The target is a bacterial DUF1874 domain-containing protein.

Target sequence: MRYVLNSPVLTGYGNWTFSGPLSVEQAQAFLAAGEFCSAIGHESTAQLLSQLLRRDIPFQRQTVAMEPGDDALVFRLQGRLPEGCLLTLSSLSSLSYEFGVLARIS

Starting antibody Fv, numbered sequentially along each chain: VH: QVQLVQSGAEVKKPGASVKVSCKAFGYTFTRSAMHWVRQAPGQGLEWVGWIVLNYGITKYAQKFQGRVTMTRDTSISTAYMELSRLRSDDTAVYYCARRGPLVPVPGWGVWGQGTMVTVSS VL: DIQMTQSPSSVSASVGDRVTIACRASQDINDRLNWYQQRPGKAPQLLIYAADNLASGVPSRFSGSGSGTDFTLTINSLQPEDFATYYCQQKYSTVYTFGGGTKLEIK

This is the structural model for those sequences.
């Protein structure tokens, strides 16, 4: 399974890799390779990612337990918006963010 | 639309080897692990092992360690399980299984039809 | 390895009955438990994942509960197609194990 996540959470003991950072273009290419499952639990984040990646990234609150062979595109926001502010392309310009790839090897 | 198609039934003598194939359709082959499960006649399900299809990394149940080898050929979307030094108690239906592509569920929603392996003198 | 114990090993019931099947793990597995249904001569089918979530297309008469070591599958108002064998499976470790199965037979 390939996922889109907003956190690089290790859901079990095993061998994992976390690689990156990816450019926006590399993140787009990662998702263009086929099907993926969203676990983005905030609507504003899902809307932002859809605009940024030019791909429908649905809002879906769900718990993910990655298994051996799964990987994920991970969006990491490295700052916080002021309380009440929406996460948008324009408000994102004031923050650092990264894309990474989390893979469960075993 | 997503399916796993396994090779046909096999009859083997004790001491021989068997190689069962599992071909995937309608699904990105390398995006999951393939699991192998067996079921002896009238008995329950027994996990044999898994192979991570992208990397070829394997894990086997302890009782099969040293007798089982799992491989894949990504160019034809096919996984294989080979069991060597067969015994009569290896007589079972062997299934391949994997996660479905549409929902991030931890269960195996896609199963092959099974391959009967009979080991008899 | 994590041992999975199912009870009962078999049960006889009538159409319309409510049936409960138990599964116990030898250690805490959080909610990492799945249920499979296997009809005679068929491959298993995923019924419930992560203890209490119905797989796609599974009727609402099926439900799962539990966490830790004790888990339950419940079938309300049995239908003729529900007479099958049911297996629990832990996915807490990457050495997966199944319960021994519970055969549900028509009375």

Every structure and binding effect here is computed rather than measured.

## Step 1

Is the heavy-chain R31H/R99G variant a stronger or weaker binder than the starting design, our first reference?

Neither: it is predicted to be about on par, so the reference stays. H31 keeps the backbone hydrogen bond to target M1 and replaces a like-charge pairing with target R2 by a hydrogen bond. G99 gives up salt bridges to target E67 and D70. The gain and loss may cancel.

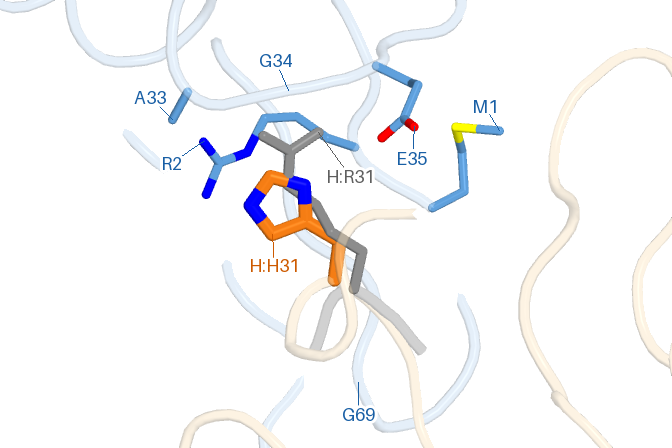
Heavy-chain R31H, with the old side chain gray, the new one orange, and target residues including M1 and R2 blue. The close-ups each come from a single predicted structure, whose polar contacts are dashed; the text counts only contacts that most of the models share.

## Step 2

With heavy-chain R31H/P106Y, would the complex be more or less stable?

About equally stable in the prediction, and neither mutation is kept. H31 again hydrogen-bonds to target R2 but loses arginine's bonds to the backbone of target A33 and E35. Y106 reaches target A65 and the T63 backbone, without net benefit.

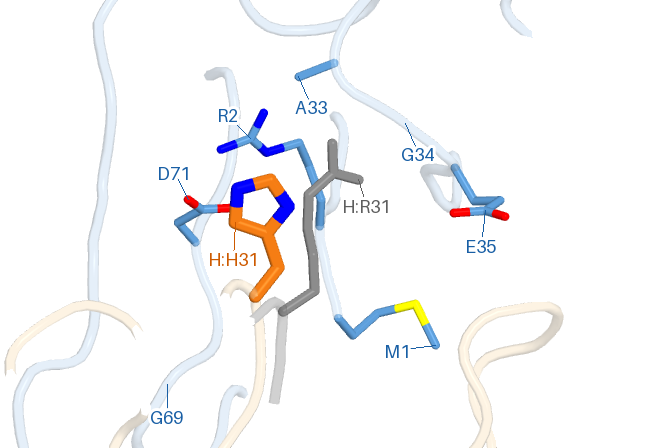
Heavy-chain R31H beside target M1, R2, A33 and E35.

## Step 3

Would heavy-chain V52Y/P104I with light-chain R32S/Y96H help or hurt the interaction?

They are predicted to hurt badly. No reliable binding arrangement emerges, so the new contacts are unknown. V52 normally rests against target P68 and G69, where tyrosine may be too bulky, but any of these mutations could be responsible.

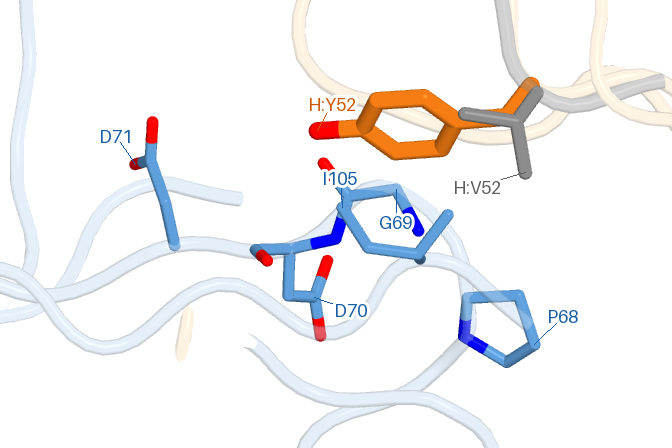
Heavy-chain V52Y laid onto the reference pose, near target P68, G69 and I105.

## Step 4

Does heavy-chain S32Q/P106K make a stronger or weaker binder?

Neither, with predicted binding close to the reference, which stays. Q32 only brushes the target. K106 brings a positive charge toward target E67 but forms no salt bridge, a reminder that nearby opposite charges need not pair.

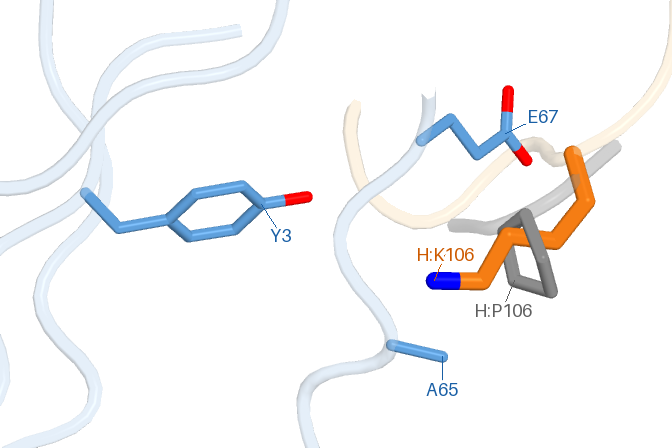
Heavy-chain P106K with target Y3, A65 and E67.

## Step 5

If heavy-chain V52G/P106Y went in, would the complex be more or less stable?

Far less stable, as modelled, and the antibody cannot be placed with confidence. Since P106Y is tolerated in step 2, suspicion falls on G52, which has no side chain to cover target P68 and G69.

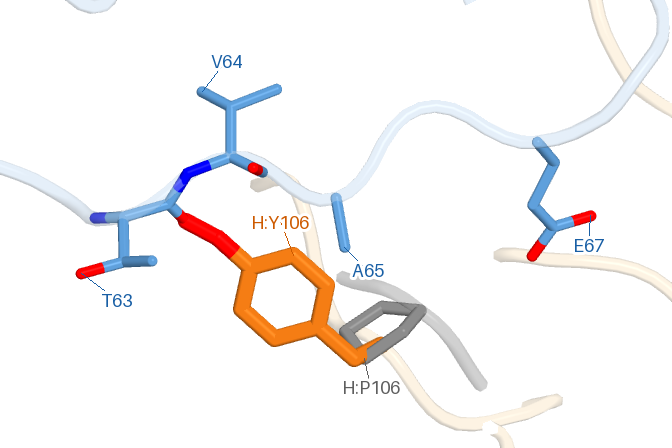
Heavy-chain P106Y with target T63, A65 and E67.

## Step 6

Would heavy-chain R31D/P101L help or hurt binding?

Hurt, according to the prediction. Aspartate might seem a good partner for target R2, yet it lacks arginine's reach and its hydrogen-bond donors for the target backbone. With no trustworthy pose, its effect cannot be separated from losing the rigid proline in CDR-H3.

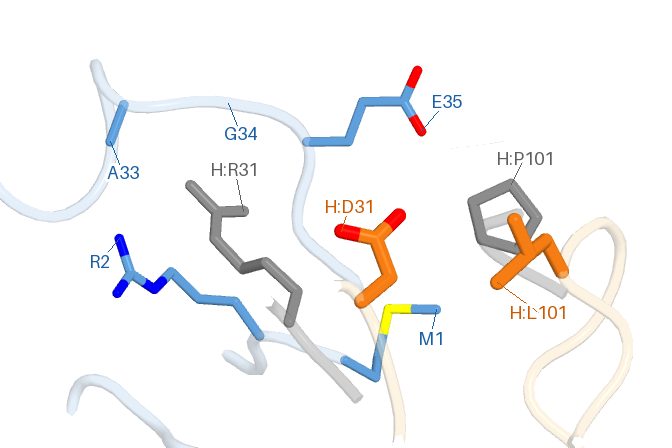
Heavy-chain R31D/P101L near target M1, R2 and E35.

## Step 7

Is the heavy-chain N54K/V103P variant stronger or weaker than the reference?

Stronger, by prediction, and it becomes the reference. Where N54 in CDR-H2 has no steady contact, K54 forms a salt bridge with target D71, despite lying near target R2. P103 has no lasting contact but may reshape CDR-H3, as neighbouring P104 leaves target Y3 and meets M1. Heavy-chain T28 also gains a hydrogen bond to target E35.

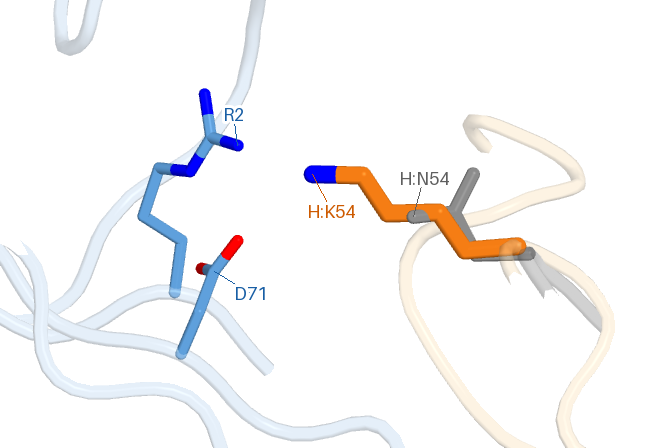
Heavy-chain N54K with target R2 and D71.

## Step 8

Would heavy-chain T28N/V52I/Y55E/R99N leave the complex more or less stable?

Less stable, the calculation suggests. I52 adds contact with target I105, but E55 largely gives up tyrosine's hold on that hydrophobic side chain. N28 loses the hydrogen bond to target E35, and neutral N99 loses the salt bridges to target E67 and D70. Together, the losses probably outweigh the added packing.

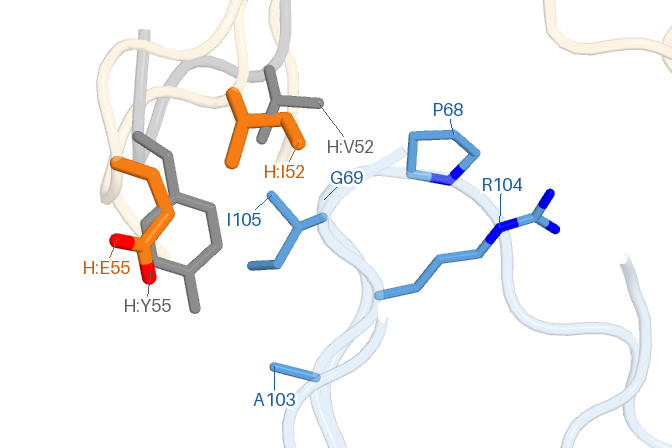
Heavy-chain V52I/Y55E near target P68, G69 and I105.

## Step 9

Does heavy-chain R31Y/A33Y/P104I/P106Y help or hurt the interaction?

It hurts predicted binding severely, leaving no dependable pose to explain why. Possible causes include losing R31's hydrogen bonds to the target backbone and crowding target P68 with a large ring at heavy-chain position 33.

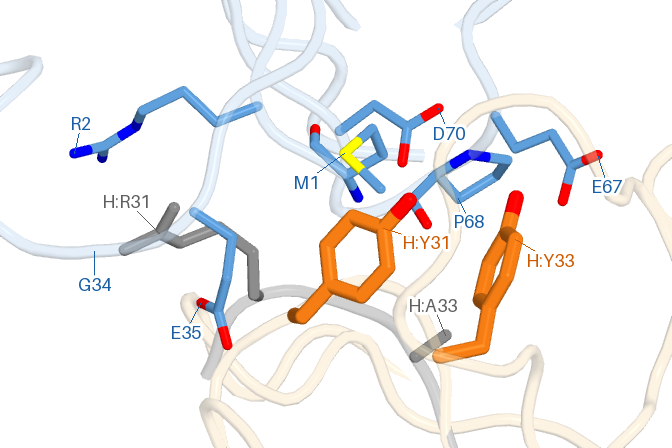
Heavy-chain R31Y/A33Y laid onto the reference pose, near target M1, R2, E35 and P68.

## Step 10

Does heavy-chain R31G with light-chain Y96R give a stronger or weaker binder?

A weaker one, as computed. Light-chain R96 forms a salt bridge with target E67, which tyrosine only grazes. Heavy-chain G31, however, retains just the backbone bond to target M1, losing contact with R2 and the A33 to E35 loop. That loss plausibly dominates.

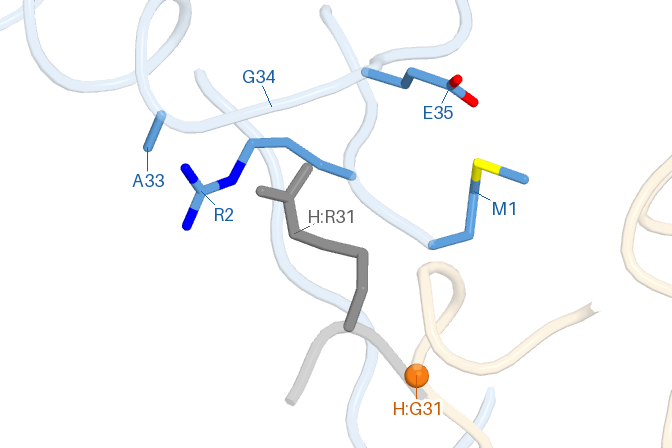
Heavy-chain R31G with target M1, R2 and A33 to E35.

## Step 11

With heavy-chain P104N/P106Y, is the complex more or less stable?

More stable in the model, making this the new reference. N104 gives up proline's contacts with target M1 and C37, while Y106 hydrogen-bonds to target Q62 and the T63 backbone. Heavy-chain L102 settles against target M1 and E35, though K54's salt bridge disappears. Earlier variants with P106Y bring no gain, so any benefit from it probably depends on the surrounding residues.

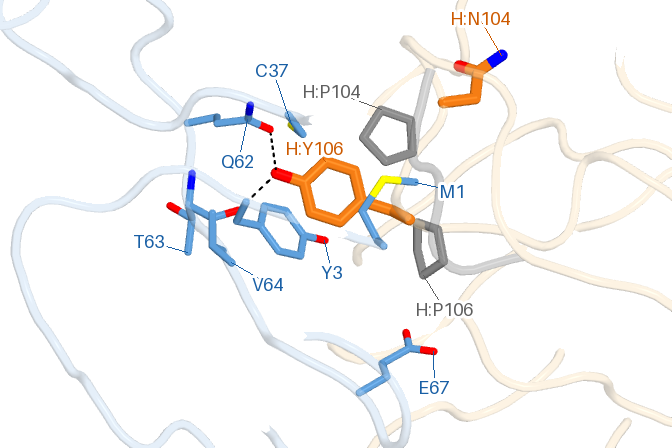
Heavy-chain P104N/P106Y with target M1, C37, Q62 and T63.

## Step 12

Would heavy-chain I57V/L102H/W108F with light-chain Y96R help or hurt?

They are predicted to help, and all carry forward into the reference. Light-chain R96 again pairs with target E67, now with heavy-chain R31 intact. In the heavy chain, V57 fits against target I105, while H102 gives up most of leucine's contacts and P103 meets target M1 and Y3. Y106 shifts from target T63 to A65, and F108 has no steady contact. No single mutation can take the credit.

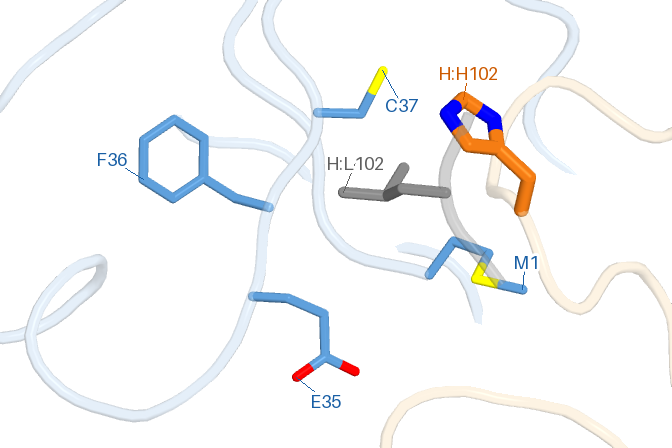
Heavy-chain L102H near target M1, E35 and C37.

## Step 13

Is the heavy-chain V52N/Y106M variant a stronger or weaker binder?

Weaker, by prediction. N52 trades nonpolar contact with target P68 and G69 for hydrogen bonds to the backbone of target R104 and I105. M106 loses tyrosine's packing and hydrogen bond at target A65. The new polar contacts apparently do not compensate.

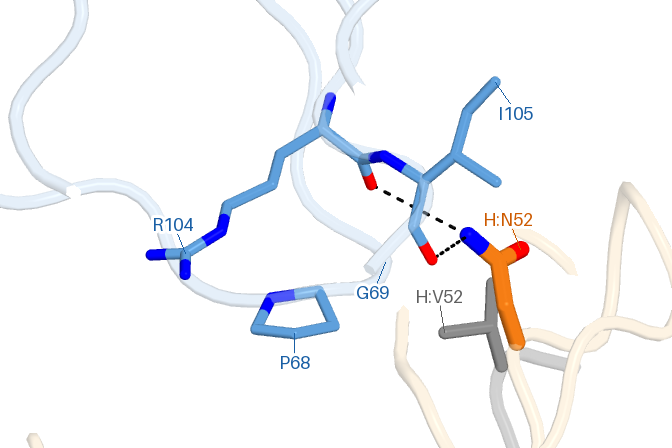
Heavy-chain V52N with target P68, G69, R104 and I105.

## Step 14

If heavy-chain R31G/N104T went in, would the complex gain or lose stability?

It is expected to lose stability. G31 again keeps only the backbone bond to target M1, and T104 drops asparagine's hydrogen bond to target Q62. Heavy-chain K54 regains its salt bridge to target D71, but heavy-chain R99 loses its own to target E67.

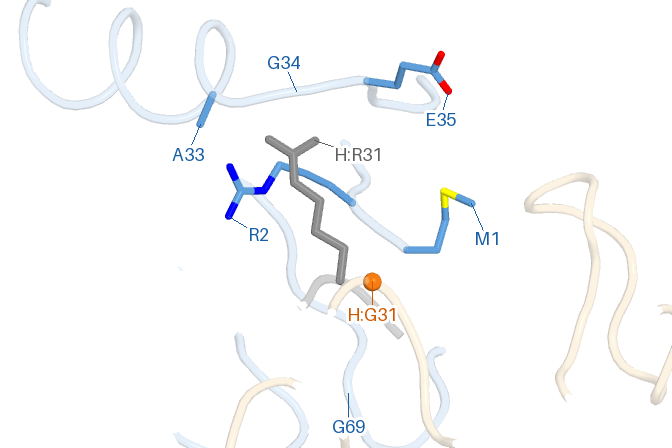
Heavy-chain R31G beside target M1, R2, G34 and E35.

## Step 15

Would heavy-chain Y27N/R31K/S32T/Y106F help or hurt binding?

Hurt, and greatly, in the prediction. K31 keeps the charge but not arginine's bonds to the backbone of target A33 and E35. F106 keeps the ring but lacks the hydroxyl, and lets go of target A65. Neither N27 nor T32 makes steady contact. Even conservative mutations can remove the groups that hydrogen-bond, which may matter here.

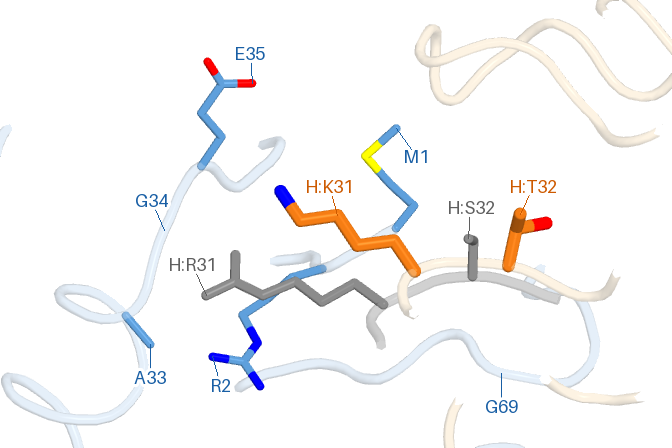
Heavy-chain R31K/S32T near target M1, R2, A33 and E35.

## Step 16

Does heavy-chain T30N/P101Y make the binder stronger or weaker?

Much weaker, as modelled. The original residues hardly reach the target, so their direct contacts do not explain it. P101 may hold CDR-H3 in shape, since heavy-chain R99, P103 and Y106 lose contacts with target E67, Y3 and A65 respectively.

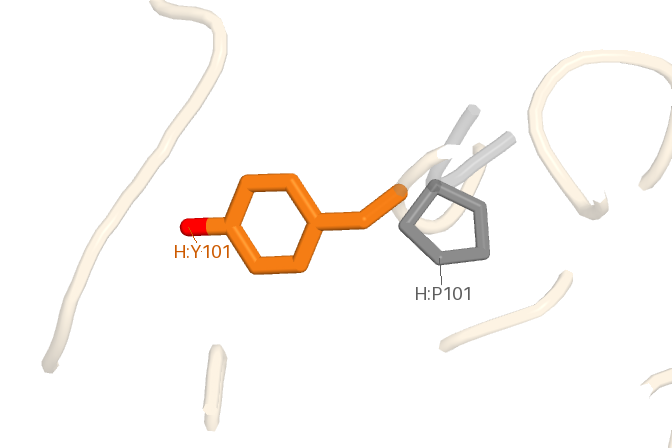
Heavy-chain P101Y, with no target residue near enough to draw.

## Step 17

With heavy-chain R31G/P101L/N104T and light-chain K91H, would the complex be more or less stable?

Far less stable, by calculation. Heavy-chain G31 now loses even the backbone bond to target M1, and T104 loses the bond to target Q62. Light-chain H91 offers target E67 a hydrogen bond in place of a salt bridge. Heavy-chain L101 remains peripheral but may loosen its loop.

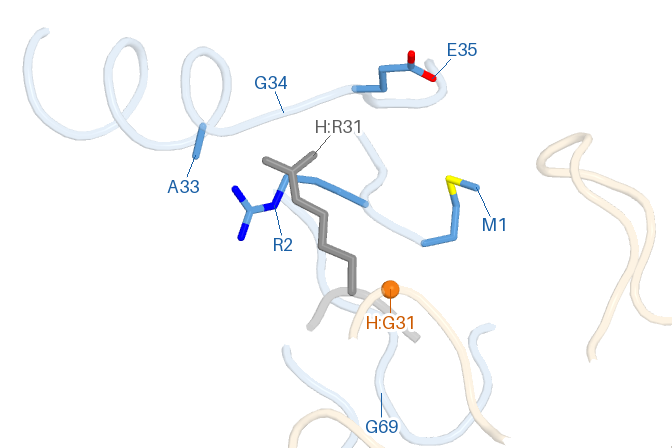
Heavy-chain R31G with target M1, R2, A33 and E35.

## Step 18

Would heavy-chain R99N with light-chain K91E help or hurt the interaction?

They are predicted to hurt it sharply. Both positions lose their salt bridges to target E67, the antibody shifts, and heavy-chain R31 loses its backbone bond to target M1. Because removing R99 is tolerated in step 1, the likelier cause is placing an acid beside target E67, or removing both positive charges together.

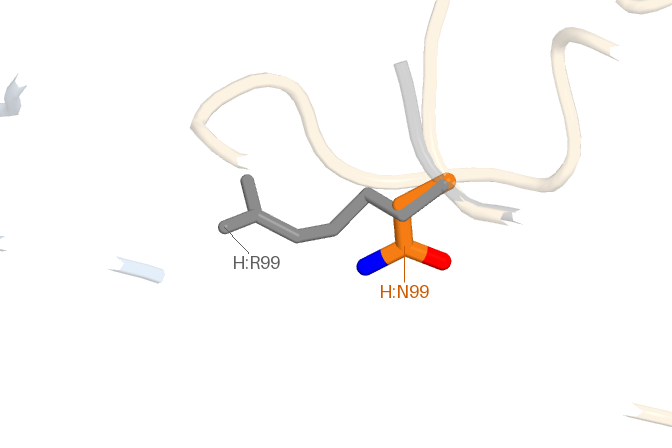
Heavy-chain R99N, with the reference laid onto the new pose and no target residue near enough to draw.

## What the predictions favor

The best design is the reference from step 12, carrying heavy-chain N54K/I57V/L102H/V103P/P104N/P106Y/W108F and light-chain Y96R. It is predicted to bind far better than the start, with moderate confidence in its interface.

Final sequence: VH: QVQLVQSGAEVKKPGASVKVSCKAFGYTFTRSAMHWVRQAPGQGLEWVGWIVLKYGVTKYAQKFQGRVTMTRDTSISTAYMELSRLRSDDTAVYYCARRGPHPNVYGFGVWGQGTMVTVSS VL: DIQMTQSPSSVSASVGDRVTIACRASQDINDRLNWYQQRPGKAPQLLIYAADNLASGVPSRFSGSGSGTDFTLTINSLQPEDFATYYCQQKYSTVRTFGGGTKLEIK

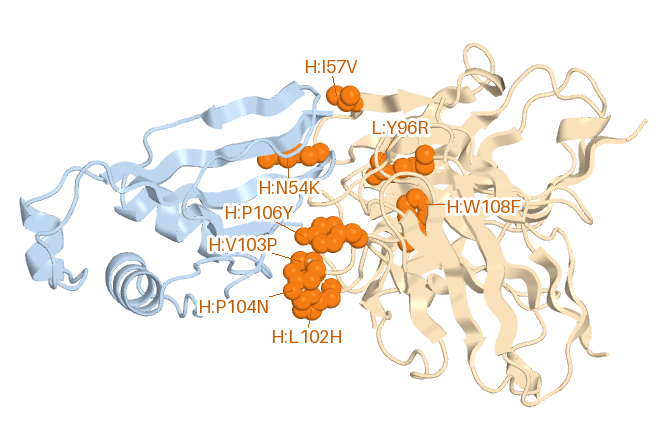
The whole final complex, with the target pale blue, the binder pale orange and side chains that differ from the start as orange spheres.

The predictions favor positive side chains around target E67 and D70, supplied by heavy-chain R99 and light-chain K91 and R96. Target P68, G69 and I105 suit nonpolar cover from heavy-chain W50, V52, Y55 and V57. At heavy-chain position 31, arginine links target M1 to the A33 to E35 loop, and histidine is the only replacement seen without a predicted loss.

In CDR-H3, the favored combination is proline at 101 and 103, asparagine at 104 for target Q62, and tyrosine at 106 for target A65.

Since mutations always come in groups here, individual cautions remain inferences. The predictions argue against acidic residues facing target E67, glycine at heavy-chain position 31, replacing heavy-chain V52 or P101, and removing the hydroxyl of heavy-chain Y106.